# Fitting a minibinder to a flavoprotein subunit

An arginine on one of the target's helices offers a binder two things at once: a long stem for aromatic rings to lean on, and a charged tip for an acid to pair with. It belongs to an electron transfer flavoprotein subunit alpha/FixB family protein from Vulcanisaeta, which also presents strand edges for backbone pairing.

The target sequence: MSEWRGISVFIEQDNGELEGASLEVLTRAGELGRKFNEDVLGILLGHELKNIAKESSQYGADKLIVVNHPDLRHYNSDAYTEVMAYLINKYRPRYLLLPATRNSRDLAGRLAVRFRLV

The starting minibinder, 87 residues long: MVLVIEISPEEAKEIMKNAKPSSENGEFEVDYTPEEYDEIKDAFWEILKKREEELGKKGVLVFVLEFKDGGLYVSFKPAEDLRKLFE

Co-folded model of the target and the binder:
């Protein structure tokens, strides 16, 4: 018996710049969370993230998880998948939202396979 | 006001080092052979490609991964339709 709850949003960055599609997704999630009283958890992976974590905090998340490591500076499918799988098991979101960008498409597919797609 | 939870580089290293599937601890994780992984991934992408064609270019499109009893459900929606997740 484990409850999956809340909304998490994968916030994509590229070379220290936030992906605009991720910000739109985060904004919509924040509106939804306020309306239905659900926590919104933003997830930001990368390296040297201080500025973009601060920028991201302005877009609707209630909590922001910042994972900071040199190996995460650029999208790396193996590393990103392992970190996201860990976070999914730890925070147990009911919904995980990813924008349909090139990298996030790859990540979504890898997570879907990892987590027993129905 | 946003609560920030920072995972340090040292902790991230441990996660990446030890983060093979937590299938025994994670309710939904499974290990697939490389062949199984490729087959499932290809089927997944074909479904998403078809849905993307059906939706056209309706602004930002979003993968919605829903974790619930019985497994992971994936849908593909315009960002403006996310408000329907709790209806």

All structures and binding outcomes here are computed, not measured. A script chooses the replacements and applies them to the best design so far, the incumbent. They carry forward only when a mutant takes its place. Target residues are labelled as such; all others are the binder's.

## The second strand and the loops

Carrying F28I/L65W/L85I, the binder is predicted to bind more weakly than the incumbent. On the second strand, W65 keeps leucine's contacts and also reaches target A108, L111 and A112. But loop residue 28 leaves target W4 and F115, and I85 loses target L32. Those losses may outweigh the gain, or tryptophan may be too bulky.

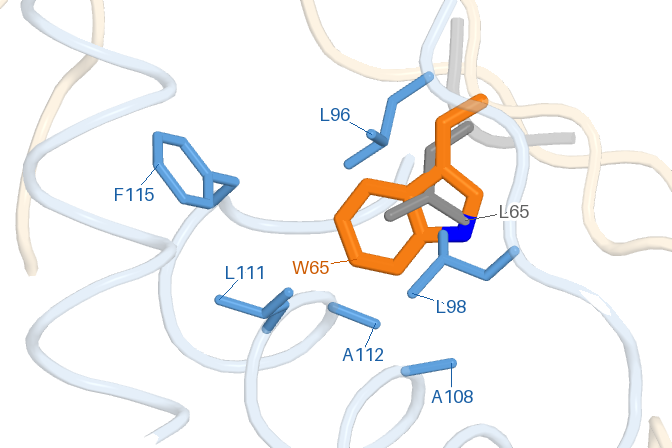
L65W beside target L96, L98, A108, L111 and A112, with the old side chain gray, the new one orange and the target's residues blue. These views use one predicted model apiece and draw its polar contacts as dashes; the text goes by what most predictions agree on, which may be fewer bonds.

Versus the incumbent, the S22H/E27W/Y32W/F63I mutant is predicted to be an equally good binder. I63 keeps phenylalanine's partners, including that helical arginine, target R105, and adds target P99. Position 22 stays off the interface, W27 gives up a salt bridge to target R92, and W32 slips off target V113, so these loop contacts seem replaceable.

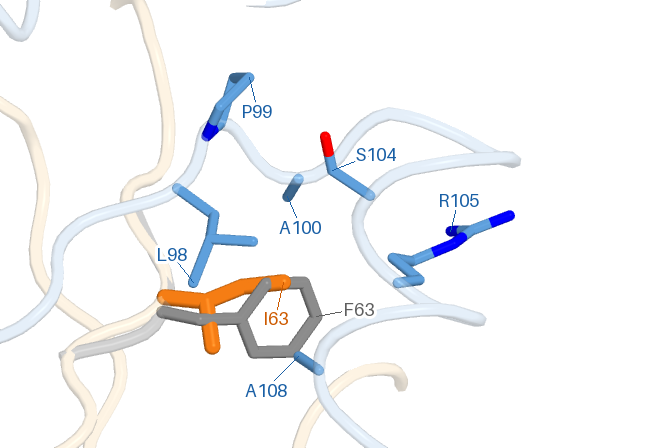
F63I among target L98, P99, A100, R105 and A108.

If V2P/A19G/F63Y is applied, binding is expected to go up, and this mutant becomes the incumbent. The hydroxyl of Y63 gives the ring a polar tip, and the residue now hydrogen-bonds to target R105. P2 adds target D62 to its packing, while G19 only grazes target E82, where alanine rested. Either gain could help, but neither is tested alone.

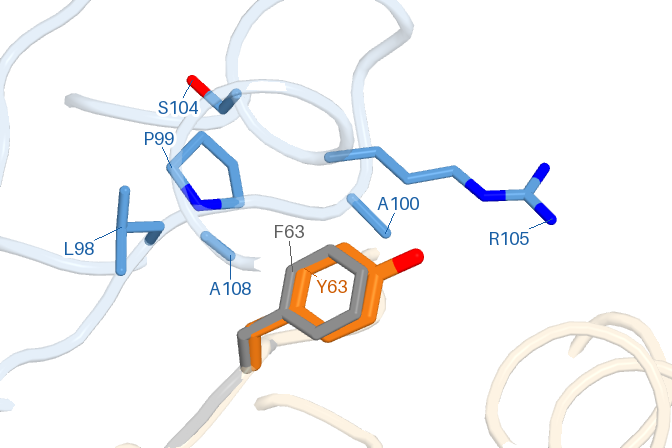
F63Y among target L98, P99, A100, R105 and A108.

## The strands and the first helix

With I7V/P9F/L65F/L82Y, the modelled binder falls far short of the incumbent. Beforehand, I7 sits against target V67, P9 against target N68, L65 against target L96 and L98, and L82 against target L97. The mutant cannot be placed reliably, so there are no new contacts to read. Crowding by three new rings is one guess.

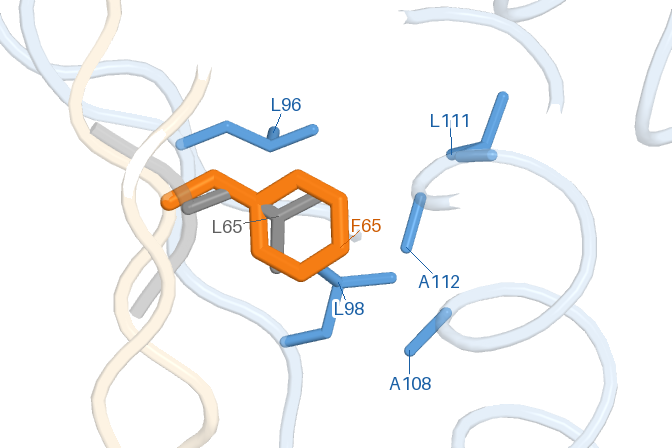
L65F with target L96, L98, A108, L111 and A112.

In the prediction, P9E/L72A looks neither better nor worse than the incumbent. In the first helix, position 9 shifts from target N68 to target H69 and P70. On the third strand, A72 loses target A112 but keeps its backbone hydrogen bonds and adds one to target F115, which may offset the smaller side chain.

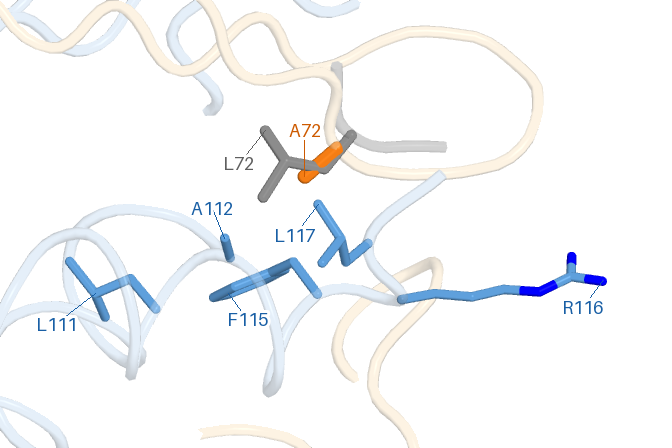
L72A beside target A112, F115, R116 and L117.

Carrying I5L/P9L, the binder is expected to be weaker than the incumbent. L5 preserves the first strand's pairing and its contact with target I65, while L9 trades target N68 for target H69. Farther off, loop contacts with target W4 and R114 disappear. The local contacts do not explain the drop.

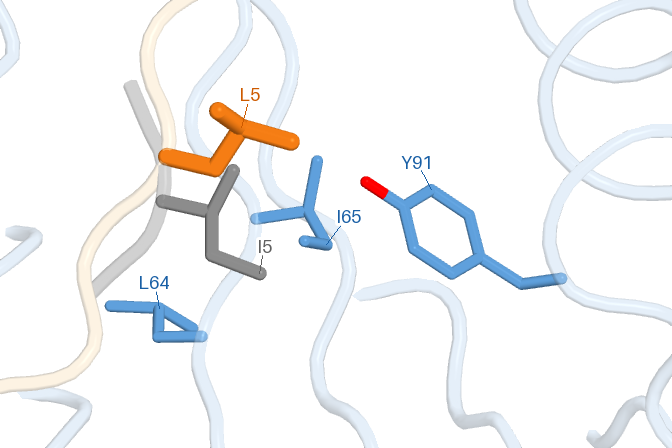
I5L beside target L64, I65 and Y91.

## The helices and the N-terminal end

Versus the incumbent, Y37M/K41V/F86Y is computed to bind equally well. In the second helix, M37 adds target R110, and V41 settles against target G109, R110 and V113, where lysine hardly engaged. In the third, Y86 keeps phenylalanine's partners. Losses elsewhere, such as W45 leaving target D106, may cancel the new packing.

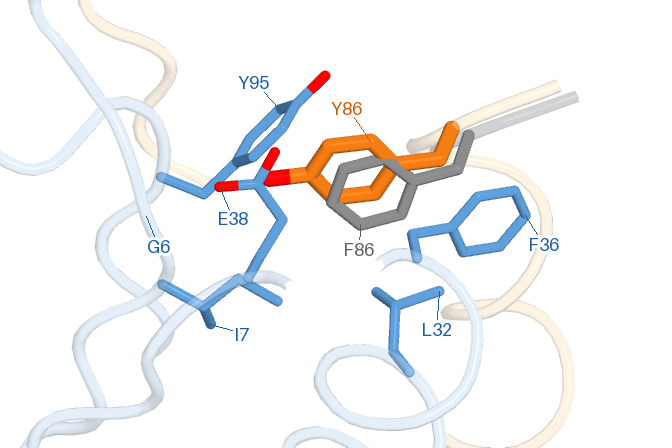
F86Y among target I7, L32, F36, E38 and Y95.

If L3K/Y73H/A79L/F86Y is applied, predicted binding goes up, giving a new incumbent. Alanine at 79 reached only target E24; leucine also covers target V25 and R28, and its backbone hydrogen-bonds to that arginine. K3 retains the strand pairing, H73 lets go of target V118, and Y86 loses target L32. The fuller packing of L79 is a plausible cause, though it is not isolated.

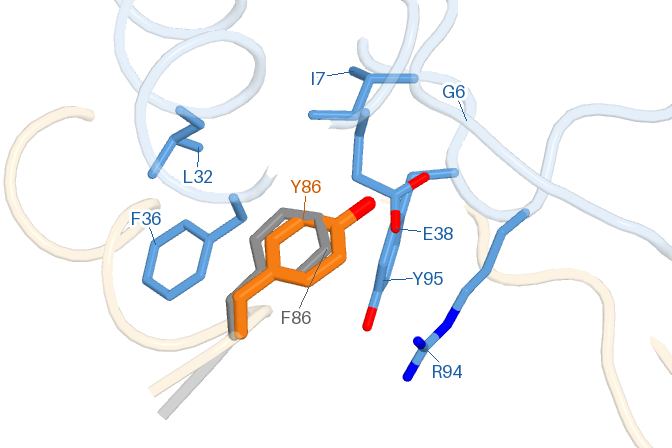
F86Y with target I7, L32, F36, E38, R94 and Y95.

With P9E/K41V, the modelled binder outperforms the incumbent and replaces it. K41 held a positive charge near target R110. Valine removes that repulsion and fits against target G109, R110 and V113, while D38 gains a salt bridge to the arginine. E9 again meets target H69 and P70. Both replacements appeared earlier in neutral mutants, so their value seems to depend on their company.

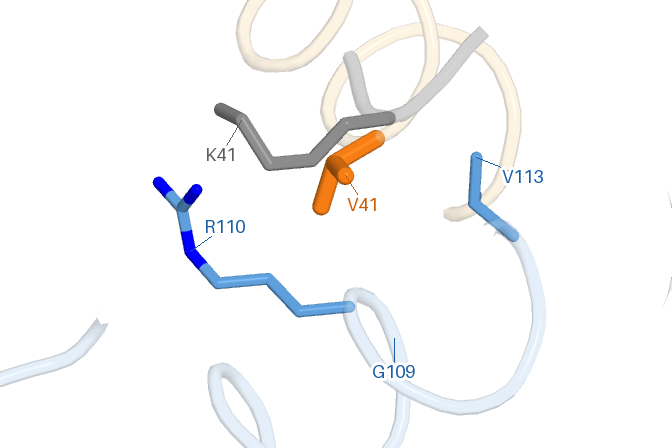
K41V facing target G109, R110 and V113.

P2G/M16A/F44K looks like a worse binder than the incumbent in the prediction. G2 swaps proline's packing for a backbone hydrogen bond to target S57. A16 abandons the patch of target H69, D71, L72, A79 and V83, and K44 turns from target G109, A112 and V113 toward the target's C-terminal end. Lost nonpolar contact at any of the three could be responsible.

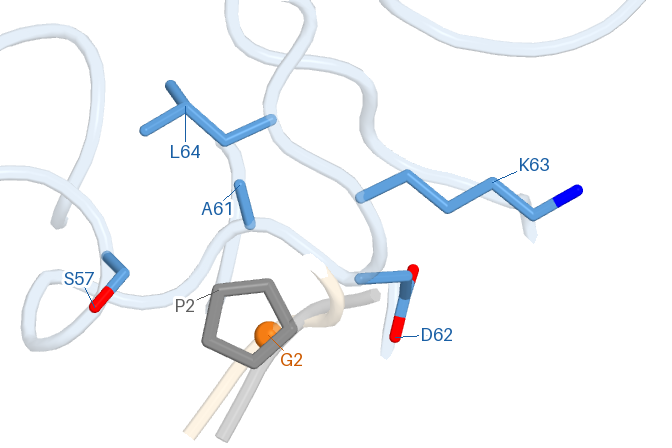
P2G beside target S57, A61, D62 and K63.

## Around the third strand

Carrying K68F/D69W, the binder is predicted to be weaker than the incumbent. Neither original residue holds the target steadily. F68 merely brushes target W4 and V118, W69 finds target M1, and the Y63 side chain loses target L98 and P99. Charged residues may simply suit this turn better than large rings.

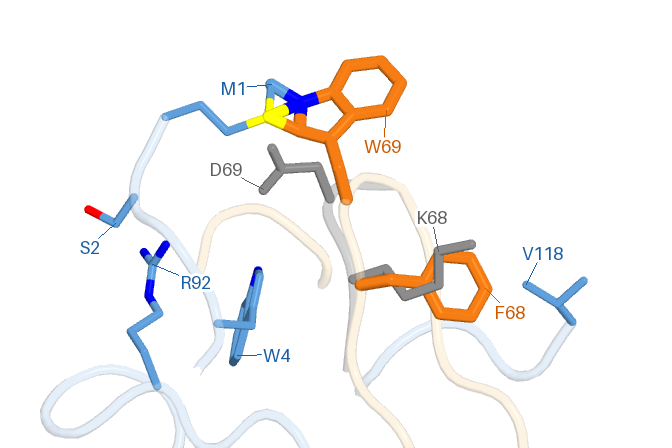
K68F and D69W near target M1, W4, R92 and V118.

Versus the incumbent, P21K/V74I is expected to be an equally good binder. Loop position 21 has no lasting contact either way. I74 skims target A112, as valine did, and now target L117 too, leaving the interface almost unchanged.

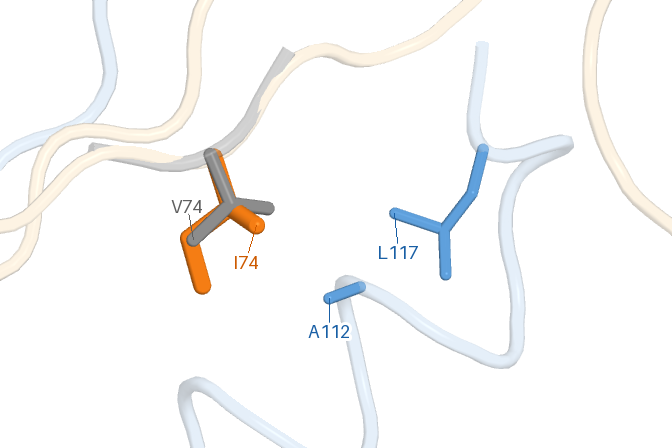
V74I near target A112 and L117.

## The C-terminal helix

If V30A/L85F is applied, computed binding goes down. F85 reaches target L32 and L97 but forfeits leucine's backbone hydrogen bond to target Y95. A30 drops its faint contacts with target V113 and R114, and F44 also leaves that valine. The extra ring packing apparently fails to repay these losses.

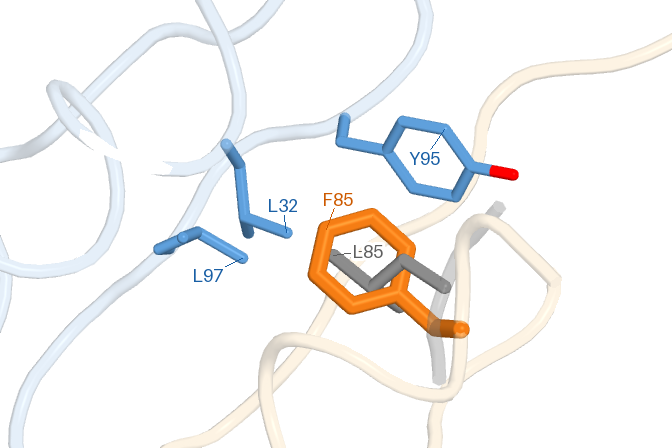
L85F among target L32, Y95 and L97.

With I5Y/Y86H, the modelled binder performs like the incumbent. Y5 keeps the strand pairing and adds target K63. The smaller, more polar H86 loses target I7 but hydrogen-bonds to target E38, while L85 loses its bond to target Y95. The trade seems roughly even.

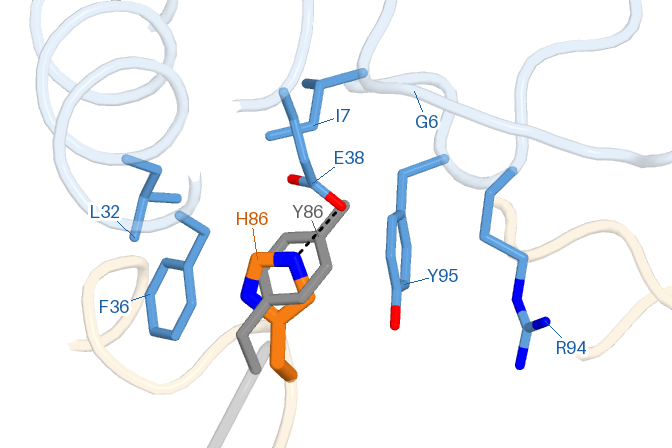
Y86H among target I7, F36, E38 and Y95.

## Along the paired strands

I7E/H73I looks like a worse binder than the incumbent when modelled. E7 still touches target V67, and adds a salt bridge to target K90 and a hydrogen bond to target Y91. Position 73 stays disengaged. Stripping water from the glutamate may cost more than its new bonds return.

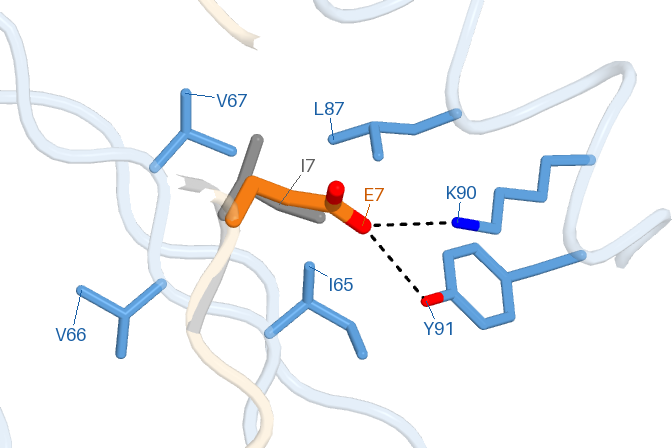
I7E beside target V66, V67, K90 and Y91.

Carrying I7W/Y37L, the binder is expected to bind less well than the incumbent. W7 keeps target V67 and extends to target K90. L37 retains target V113 but loses tyrosine's packing and hydrogen bond to target R110. Methionine was tolerated at 37 earlier, so the missing hydroxyl is unlikely to be the whole story; V41 and F44 also come away from target V113.

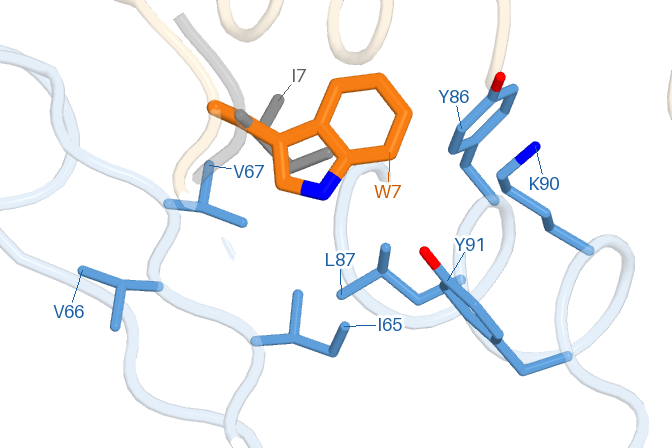
I7W beside target V66, V67, Y86 and K90.

Versus the incumbent, E66D/L85Q is predicted to be the weaker binder. The shorter D66 keeps the salt bridge to target R94 but no longer lies along its side chain. Polar Q85 loses leucine's packing and backbone bond to target Y95, retaining only a glancing touch. Both changes may loosen this corner.

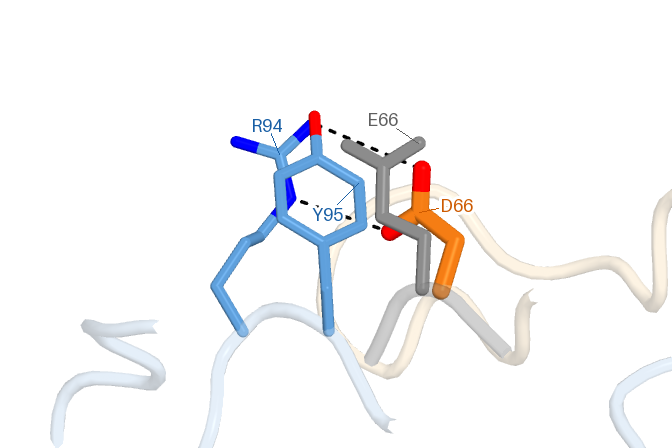
E66D beside target R94 and Y95.

## The flanking loops

If E24P/V60K is applied, binding is predicted to go up, and the mutant becomes the incumbent. P24 rests on target N89, where glutamate had no stable partner. K60 forms a salt bridge with target E24, which valine scarcely reached. A stiffer loop, a matched charge or both could account for the gain.

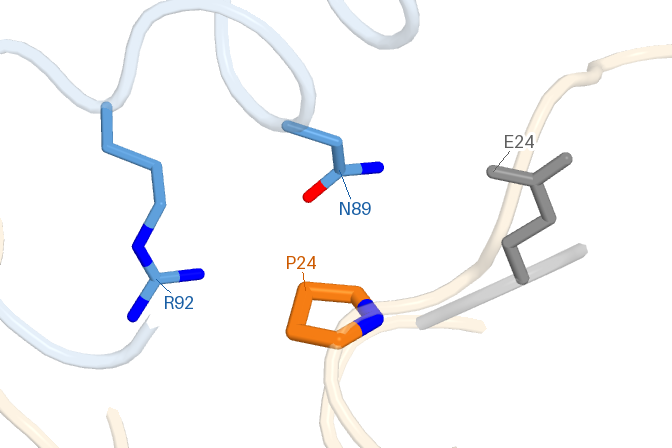
E24P near target N89 and R92, with the old binder laid onto the new pose.

## What this target wants

That last mutant is the overall best, predicted to bind far better than the start, with a confidently modelled interface. It carries V2P/L3K/P9E/A19G/E24P/K41V/V60K/F63Y/Y73H/A79L/F86Y.

Its sequence: MPKVIEISEEEAKEIMKNGKPSSPNGEFEVDYTPEEYDEIVDAFWEILKKREEELGKKGKLVYVLEFKDGGLHVSFKPLEDLRKLYE

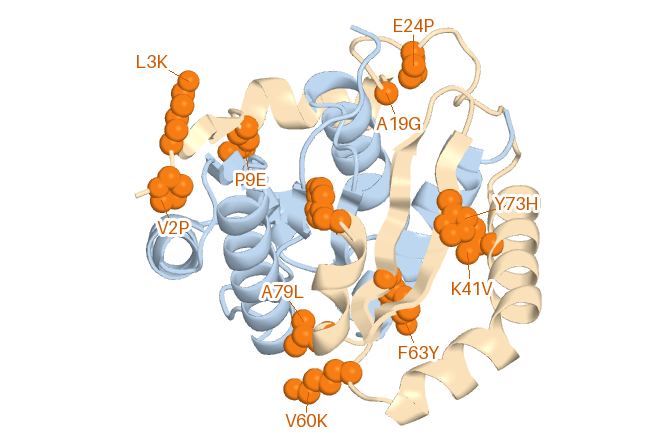
The whole final complex, target pale blue and binder pale orange, with side chains that differ from the start as orange spheres.

The predictions favor a binder that pairs with both strand edges: positions 3, 5 and 7 along target D62 to V66, and positions 61, 63, 65 and 67 along target R94 to A100. Since replacements always came in groups, side-chain preferences are inferences. They point to medium aliphatic residues at 7, 65 and 85, methionine at 16, and leucine at 79. Tyrosine suits 63, beside target R105, although its early hydrogen bond is absent from the final model. Position 86 accepts several kinds of ring.

Against the target helix bearing G109, R110 and V113, the predictions favor Y37, a small nonpolar residue at 41, and F44. Around this packing they favor complementary charges: D38 with target R110, E52 with target R105, K60 with target E24, and E66 with target R94.

They disfavor a positive charge next to target R110, loss of nonpolar bulk at 16 and 44, an acid at 7, and aromatic rings at 7, 65, 68, 69 or 85, even where those rings add contacts.